The target is the N-terminal of MaoC-like dehydratase domain-containing protein from Rhodobacterales.

Target sequence: MAGRQPVPGLRYDLTATLDDRVRALCAAPARQGELAHPIHAYLGGLAAMPQPIGDFSRALGLAFDAGPVLGECRLSFPGRLRVGQAYDATVEVLDLTRKPSRRFGRADHLALAITLSDPSGPASLLHFKMITPVVDDG

Starting nanobody, numbered sequentially along the chain: QLQLVESGGGLVQAGGSMRLSCAASGSSDDGVQGWHRQAPGKQRELVAAIVLTFTNRDDSVKGRFTISRDNTKNTVYLQMNSLKVEDTAVYYCARGFFVLYDFETYWGQGTQVTVSS

Computed backbone of the complex, before any changes:
Amino acid sequence: MAGRQPVPGLRYDLTATLDDRVRALCAAPARQGELAHPIHAYLGGLAAMPQPIGDFSRALGLAFDAGPVLGECRLSFPGRLRVGQAYDATVEVLDLTRKPSRRFGRADHLALAITLSDPSGPASLLHFKMITPVVDDG
Amino acid sequence: QLQLVESGGGLVQAGGSMRLSCAASGSSDDGVQGWHRQAPGKQRELVAAIVLTFTNRDDSVKGRFTISRDNTKNTVYLQMNSLKVEDTAVYYCARGFFVLYDFETYWGQGTQVTVSS
């Protein structure tokens, strides 16, 4: 798993309507100007993966159906996320390691970096960590 | 298909406490999750929301209500303390997330909370 190259994901079309719907669910204030809610780095990053996180995980050999949990999530913004802008995603597998786990006995730790970019460059970066139980531990 | 099921509602005296649970079954992303309420004759209003580790609550319930998530059980909770008669409503859990390219919102069927004086 180490040494995988970043792969292209999908286009994320960040419309004002989409941002309004997300803000309504988060109890966020009304948008000021064109700046989208920063949570789109997370929601959009995952939605714009080349395949859904479950399929992506299963292709890596993870037991996604066993109920993964979020380990850690960090958002950073080298640029801005704006309504009315489309972003291209790229996904990099930073780490995939099997470790002992107090909760699961053994678990697979997946770390991803997901970047949303506009023509000017990276706008947001999601570091996403997911912990998946090991289920076929014979 | 995602199904959300609320539990924990009922009758409680003013000043009391109650914990609502929202259990999810079926496949879904975590997305944005929250609790809304609708009192008789009023519009549904957001009470509290959680996304990742961030939470937000309506000003009317700050200091009294806490939203939390059990990462292992795919269950979201609303802890309600210092309940008031005006908190009487049907409480709905909701989850919003992408299914392919569409952002979809799913709702539970609701659980009644009645606060008596």

Every structure and outcome here is a model's prediction, and none is an experimental measurement.

## p.Val51Phe

Is predicted binding gained or reduced with p.Val51Phe? Gained, by a wide margin. In the binder's CDR2 loop, Val51 rests against target Ile39 and Tyr42. Phenylalanine keeps Ile39 and trades Tyr42 for Cys26 and His37, so the ring probably fills this largely nonpolar patch better. This mutant becomes the parent, the design on which further swaps are made.

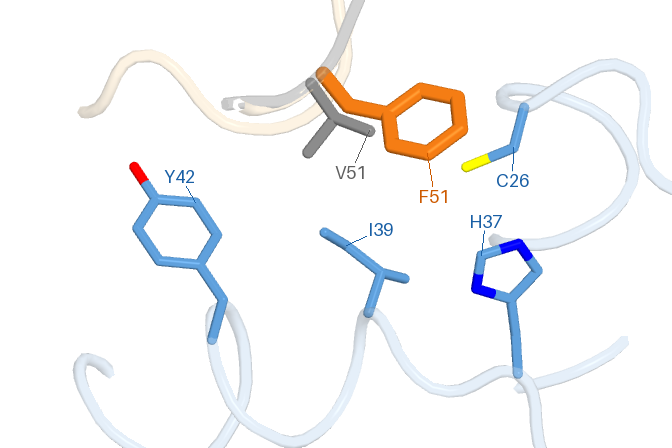
The p.Val51Phe swap, with the old side chain gray, the new one orange, and target Cys26, His37, Ile39 and Tyr42 blue. These views use one predicted model apiece and draw its polar contacts as dashes; the description keeps to bonds found in a majority of the models.

## p.Leu52Trp

Where does p.Leu52Trp stand relative to the parent? Far behind in predicted binding. Leu52, next along CDR2, touches target Ile39, Tyr42, Cys73 and Leu75. Tryptophan keeps only Tyr42 and reaches Leu70 and Phe128, while binder Phe51 loses target Cys26 and His37. The bulky ring seems to unsettle its neighbour.

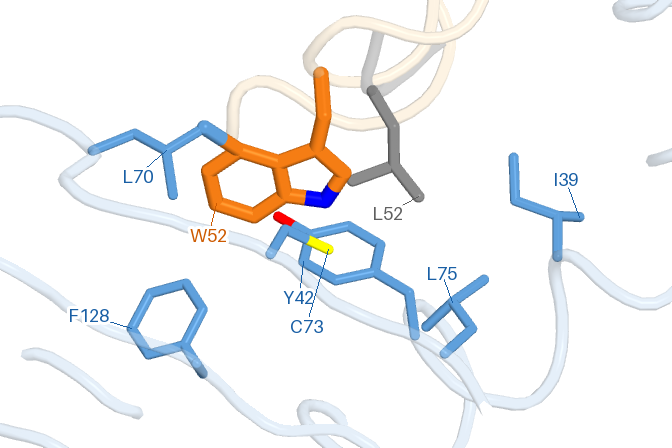
The p.Leu52Trp swap among target Ile39, Tyr42, Leu70, Cys73, Leu75 and Phe128.

## p.Phe98Ser

How does p.Phe98Ser bind compared with the parent? Much more weakly, the model predicts. Phe98, in the binder's CDR3 loop, nestles among target Tyr12, Leu18, Leu43 and Ala47. A small polar serine probably cannot cover that hydrophobic patch, though the mutant cannot be placed reliably enough to read its contacts.

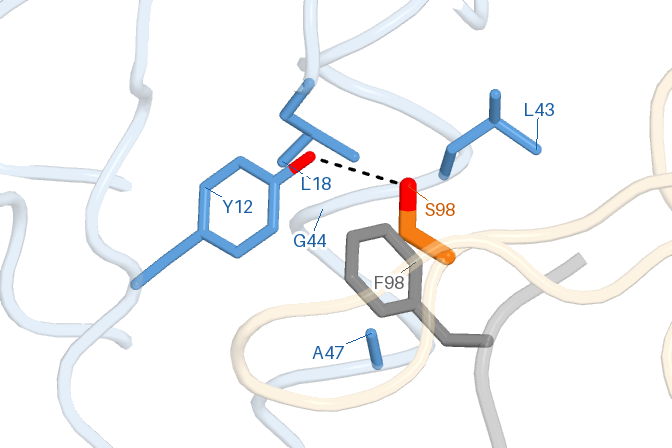
The p.Phe98Ser swap beside target Tyr12, Leu18, Leu43 and Ala47.

## p.Phe51Asn

Does p.Phe51Asn strengthen or weaken predicted binding? It weakens it greatly. The swap removes the CDR2 ring that meets target Cys26, His37 and Ile39, and no trustworthy arrangement of the complex emerges. Asparagine's amide needs hydrogen-bond partners and is presumably a poor substitute for a broad nonpolar face.

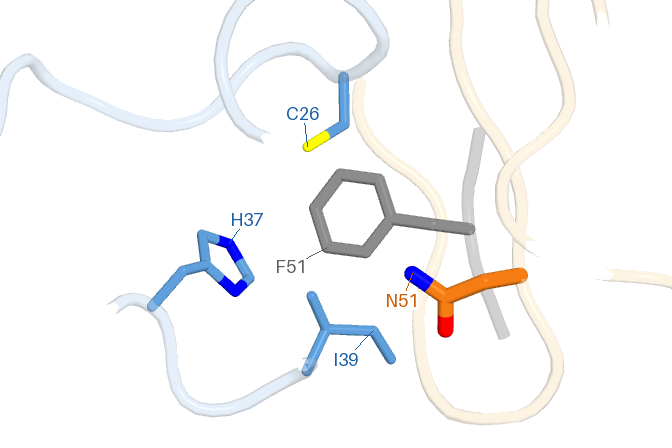
The p.Phe51Asn swap beside target Cys26, His37 and Ile39.

## p.Leu52Gly

Where does p.Leu52Gly rank against the parent? Ahead in predicted binding. The binder gives up leucine's packing against target Ile39, Tyr42, Cys73 and Leu75, but the Gly52 backbone now hydrogen-bonds to Tyr42. Binder Thr53 also gains a hydrogen bond to the backbone of target Cys73. Small, flexible glycine may let CDR2 settle where both bonds can form. This mutant is the new parent.

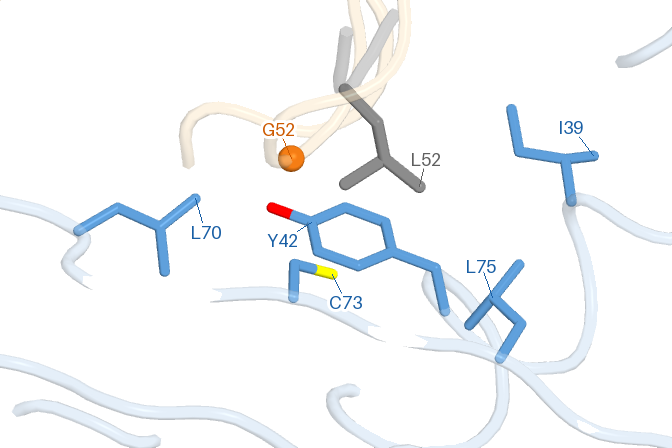
The p.Leu52Gly swap among target Ile39, Tyr42, Leu70, Cys73 and Leu75.

## p.Thr53Glu

How tightly is p.Thr53Glu expected to bind? Less tightly than the parent. In CDR2, Thr53 lies along a target strand, touching Leu70, Glu72 and Cys73. Glutamate loses the hydrogen bond to Cys73 and retains only Glu72, whose like charge may repel it.

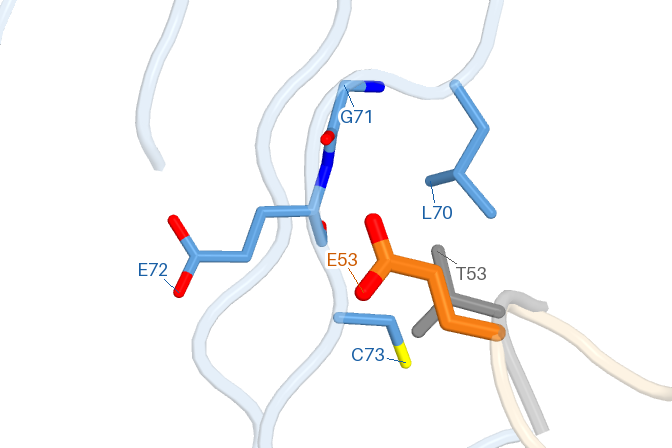
The p.Thr53Glu swap beside target Leu70, Gly71, Glu72 and Cys73.

## p.Phe98Val

Is modelled binding gained or reduced with p.Phe98Val? Sharply reduced. In CDR3, valine still touches target Tyr12 and Ala47 but no longer reaches Leu18 or Leu43, and binder Ala49 loses target Cys26. A new salt bridge between binder Asp102 and target Arg21 apparently cannot make up for the lost packing in this parent.

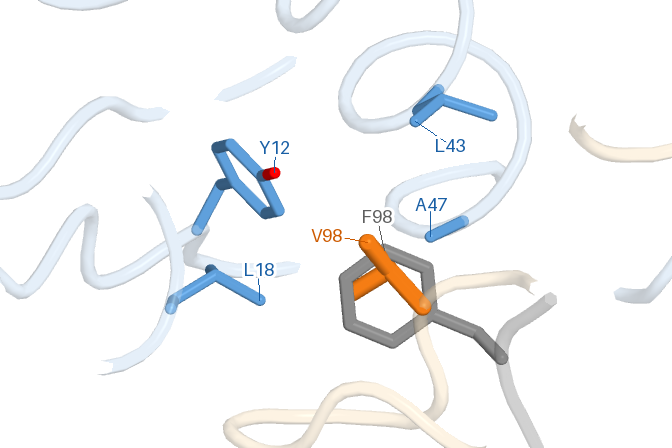
The p.Phe98Val swap among target Tyr12, Leu18, Leu43 and Ala47.

## p.Phe98Ala and p.Phe103Tyr

Where does a mutant with p.Phe98Ala and p.Phe103Tyr stand? Far behind the parent in predicted binding. Both original CDR3 rings touch target Leu18 and Leu43, and binder Phe103 also covers target Val22 and Leu25. One swap removes a ring and the other adds a hydroxyl near nonpolar surface. The complex cannot be modelled with confidence, and either swap could contribute.

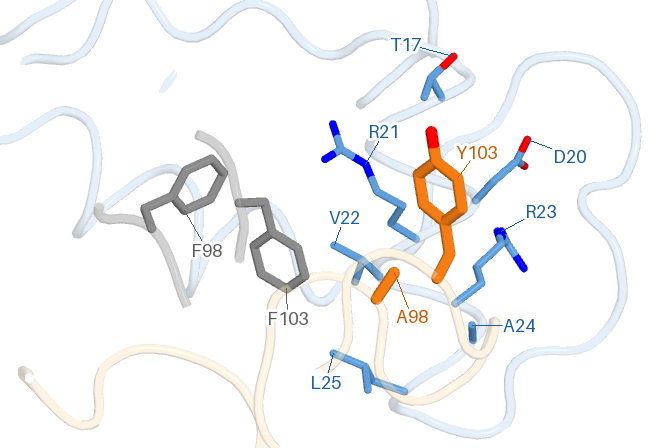
The p.Phe98Ala and p.Phe103Tyr mutant laid onto the parent's pose, near target Arg21, Val22 and Leu25.

## p.Thr53Ile and p.Phe98Tyr

How does binding with p.Thr53Ile and p.Phe98Tyr compare with the parent's? It is predicted to be far weaker. In CDR2, Ile53 touches target Leu70 and Cys73 but lacks threonine's hydroxyl and its hydrogen bond. In CDR3, Tyr98 keeps the old ring's partners and adds a hydrogen bond to target Tyr12. Losing one hydroxyl or burying the other might be costly, but this mutant cannot separate the two.

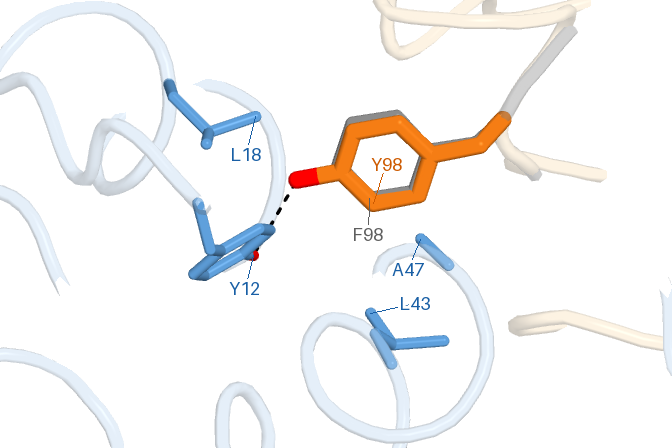
The p.Phe98Tyr swap among target Tyr12, Leu18, Leu43 and Ala47.

## p.Gly52Ile

Does predicted binding rise or fall with p.Gly52Ile? It falls steeply. Isoleucine restores CDR2 packing against target Ile39, Tyr42, Cys73 and Leu75, yet the hydrogen bonds to Tyr42 and Cys73 both disappear. Those bonds, or the loop shape that allows them, seem to matter more here than extra hydrophobic contact.

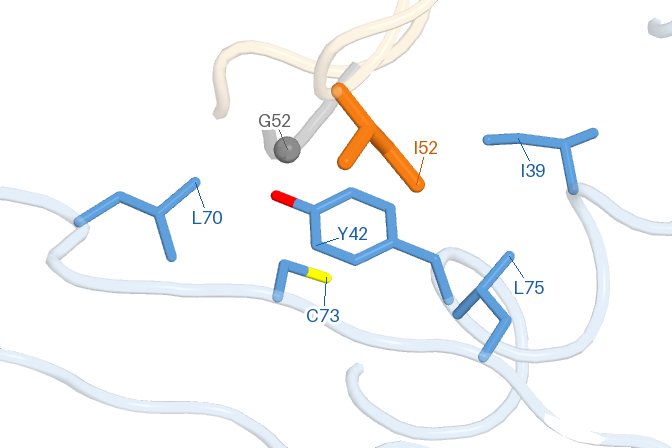
The p.Gly52Ile swap among target Ile39, Tyr42, Leu70, Cys73 and Leu75.

## p.Thr53Tyr

Where would you place p.Thr53Tyr relative to the parent? Behind it in computed binding. Tyrosine in CDR2 lies against target Leu70, Gly71 and Glu72, hydrogen-bonding to the backbone of Leu70 instead of Cys73. Binder Phe98 also loses target Leu43. Threonine's short reach probably positions a hydroxyl better on this strand.

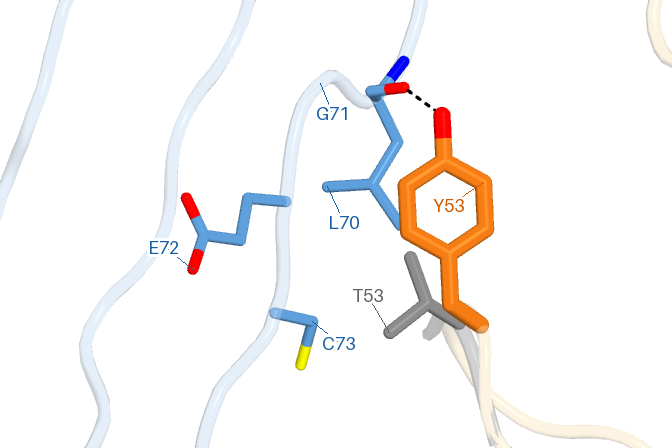
The p.Thr53Tyr swap beside target Leu70, Gly71, Glu72 and Cys73.

## p.Asn56Trp

How well is p.Asn56Trp predicted to bind? About as well as the parent. In CDR2, Asn56 hydrogen-bonds to the backbone of target Cys26, whereas tryptophan leans on Ala27. The new packing may offset the lost bond, or neither may matter much. The parent keeps its asparagine.

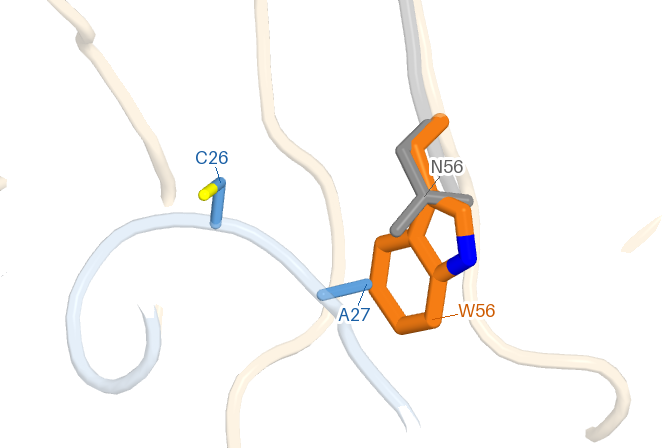
The p.Asn56Trp swap beside target Cys26 and Ala27.

## p.Ala94Trp

Is binding gained or reduced with p.Ala94Trp? Greatly reduced, in the prediction. Ala94, at the base of CDR3, only grazes target Leu25, and tryptophan finds no consistent partner. The binder shifts, separating its Val32 from target Leu25 and its Ala49 and Asn56 from target Cys26. There is probably no room for so large a ring.

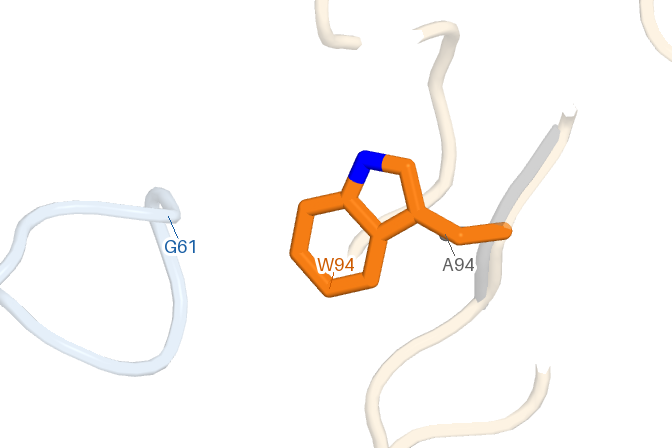
The p.Ala94Trp swap with target Gly61, the parent laid onto the mutant's pose.

## p.Gly31Leu and p.Phe51Trp

Where do p.Gly31Leu and p.Phe51Trp together leave the binder? Behind the parent in predicted binding. In CDR1, Gly31 only brushes target Tyr42 and Leu43, while leucine presses against target Leu43 and Leu46. In CDR2, Trp51 keeps target Ile39 and Tyr42 and adds Cys26. Binder Phe98, however, loses target Leu43. Crowding is plausible, though it cannot be pinned on either swap.

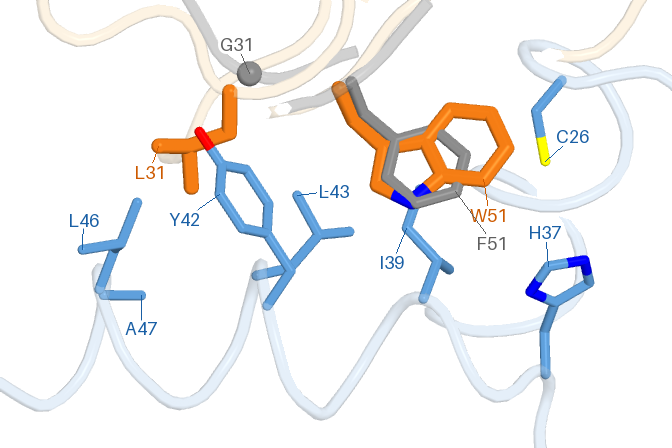
The p.Gly31Leu and p.Phe51Trp swaps near target Cys26, Ile39, Tyr42, Leu43 and Leu46.

## p.Phe51Val and p.Phe54Lys

How does a mutant with p.Phe51Val and p.Phe54Lys bind? Far more weakly than the parent, by prediction. In CDR2, Val51 keeps target Ile39 and Tyr42, but Lys54 only skims target Cys73, where phenylalanine covers Cys73 and Leu75. Binder Thr53 loses its hydrogen bond too. Both rings may help seat the loop, though their shares are unresolved.

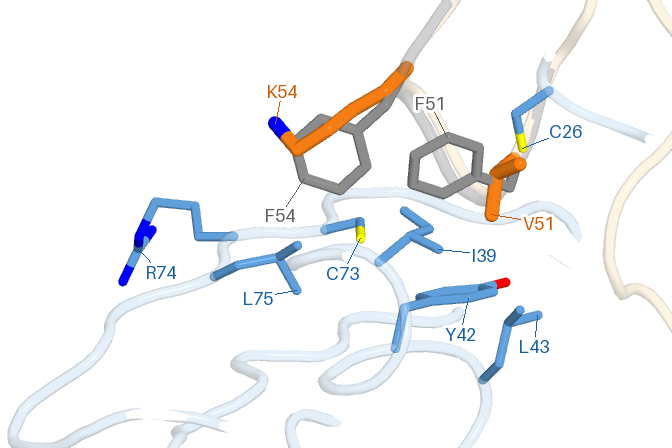
The p.Phe51Val and p.Phe54Lys swaps near target Ile39, Tyr42, Cys73 and Leu75.

## p.Ala49His and p.Phe98Val

Is predicted binding gained or reduced with p.Ala49His and p.Phe98Val? Gained, and both swaps pass into the new parent. His49 in CDR2 touches target Cys26, as alanine does, while binder framework His36 gains a hydrogen bond to the backbone of target Leu25 and binder Asn56 loses its bond to target Cys26. In CDR3, Val98 again gives up target Leu18 and Leu43, and Asp102 again pairs with target Arg21.

Since p.Phe98Val alone does much worse in the same parent, p.Ala49His accounts for the difference, perhaps by reseating the binder against the end of the target's helix. Histidine alongside Phe98 remains untested.

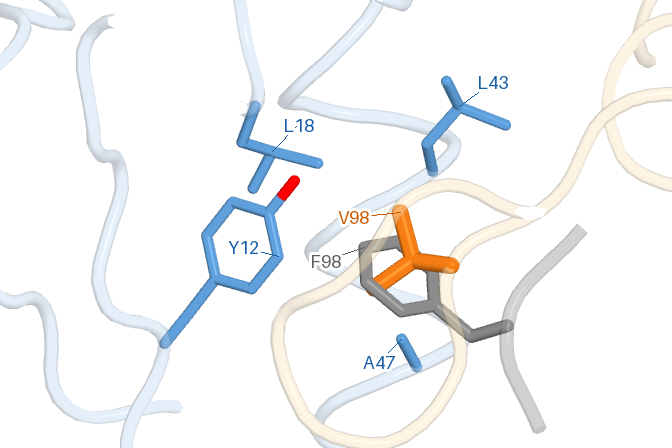
The p.Phe98Val swap beside target Tyr12, Leu18, Leu43 and Ala47.

## p.Gly52Met

Where does p.Gly52Met stand against this parent? Far behind in modelled binding. Methionine reaches from CDR2 to target Tyr42, Cys73, Leu75 and Leu126, but glycine's backbone bond to Tyr42 goes. Binder Thr53 also loses target Glu72 and Cys73, hydrogen bond included. Even a flexible side chain seems to push the loop away from the strand.

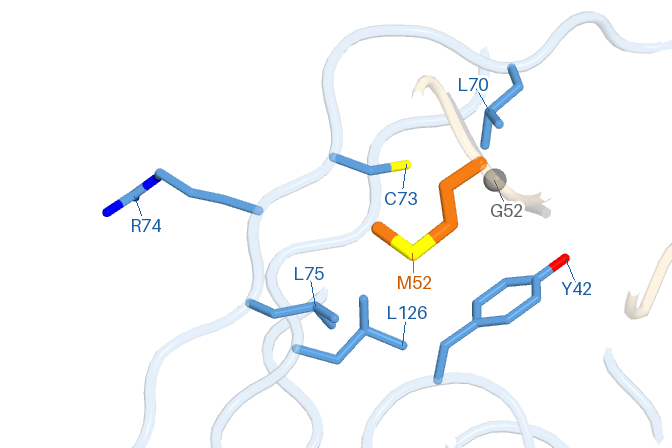
The p.Gly52Met swap among target Tyr42, Leu70, Cys73, Leu75 and Leu126.

## What does this target want?

The best design carries p.Ala49His, p.Phe98Val, p.Val51Phe and p.Leu52Gly. It is predicted to bind far better than the starting nanobody, with a confidently modelled interface.

Its sequence: QLQLVESGGGLVQAGGSMRLSCAASGSSDDGVQGWHRQAPGKQRELVAHIFGTFTNRDDSVKGRFTISRDNTKNTVYLQMNSLKVEDTAVYYCARGFVVLYDFETYWGQGTQVTVSS

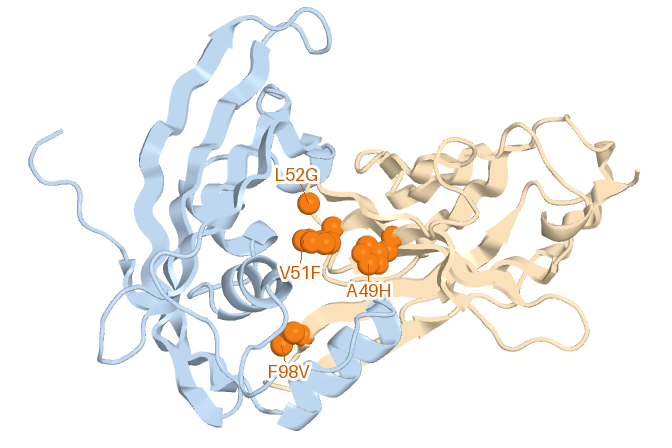
The whole final complex, with the target pale blue, the binder pale orange and side chains that differ from the start as orange spheres.

The predictions favor a CDR2 that combines hydrophobic packing with well-placed hydrogen bonds. Binder Phe51 covers target Ile39 and Tyr42, and binder Phe54 covers target Cys73 and Leu75. Between them, Gly52 bonds through its backbone to target Tyr42, and the short, polar Thr53 bonds to the backbone of target Cys73.

In CDR3, they favor nonpolar side chains, with Phe103 against the target helix from Leu18 to Leu25. Binder position 98 faces target Tyr12 and Ala47, and its needs depend on context: phenylalanine does best with Ala49, while valine serves when His49 accompanies it. Binder position 56 appears more tolerant.

They argue against bulk at binder positions 52 and 94, small polar residues at 51 and 98, and glutamate or tyrosine at 53. Added contacts alone are a poor guide on this target, so judge each side chain also by what it lets its neighbours do.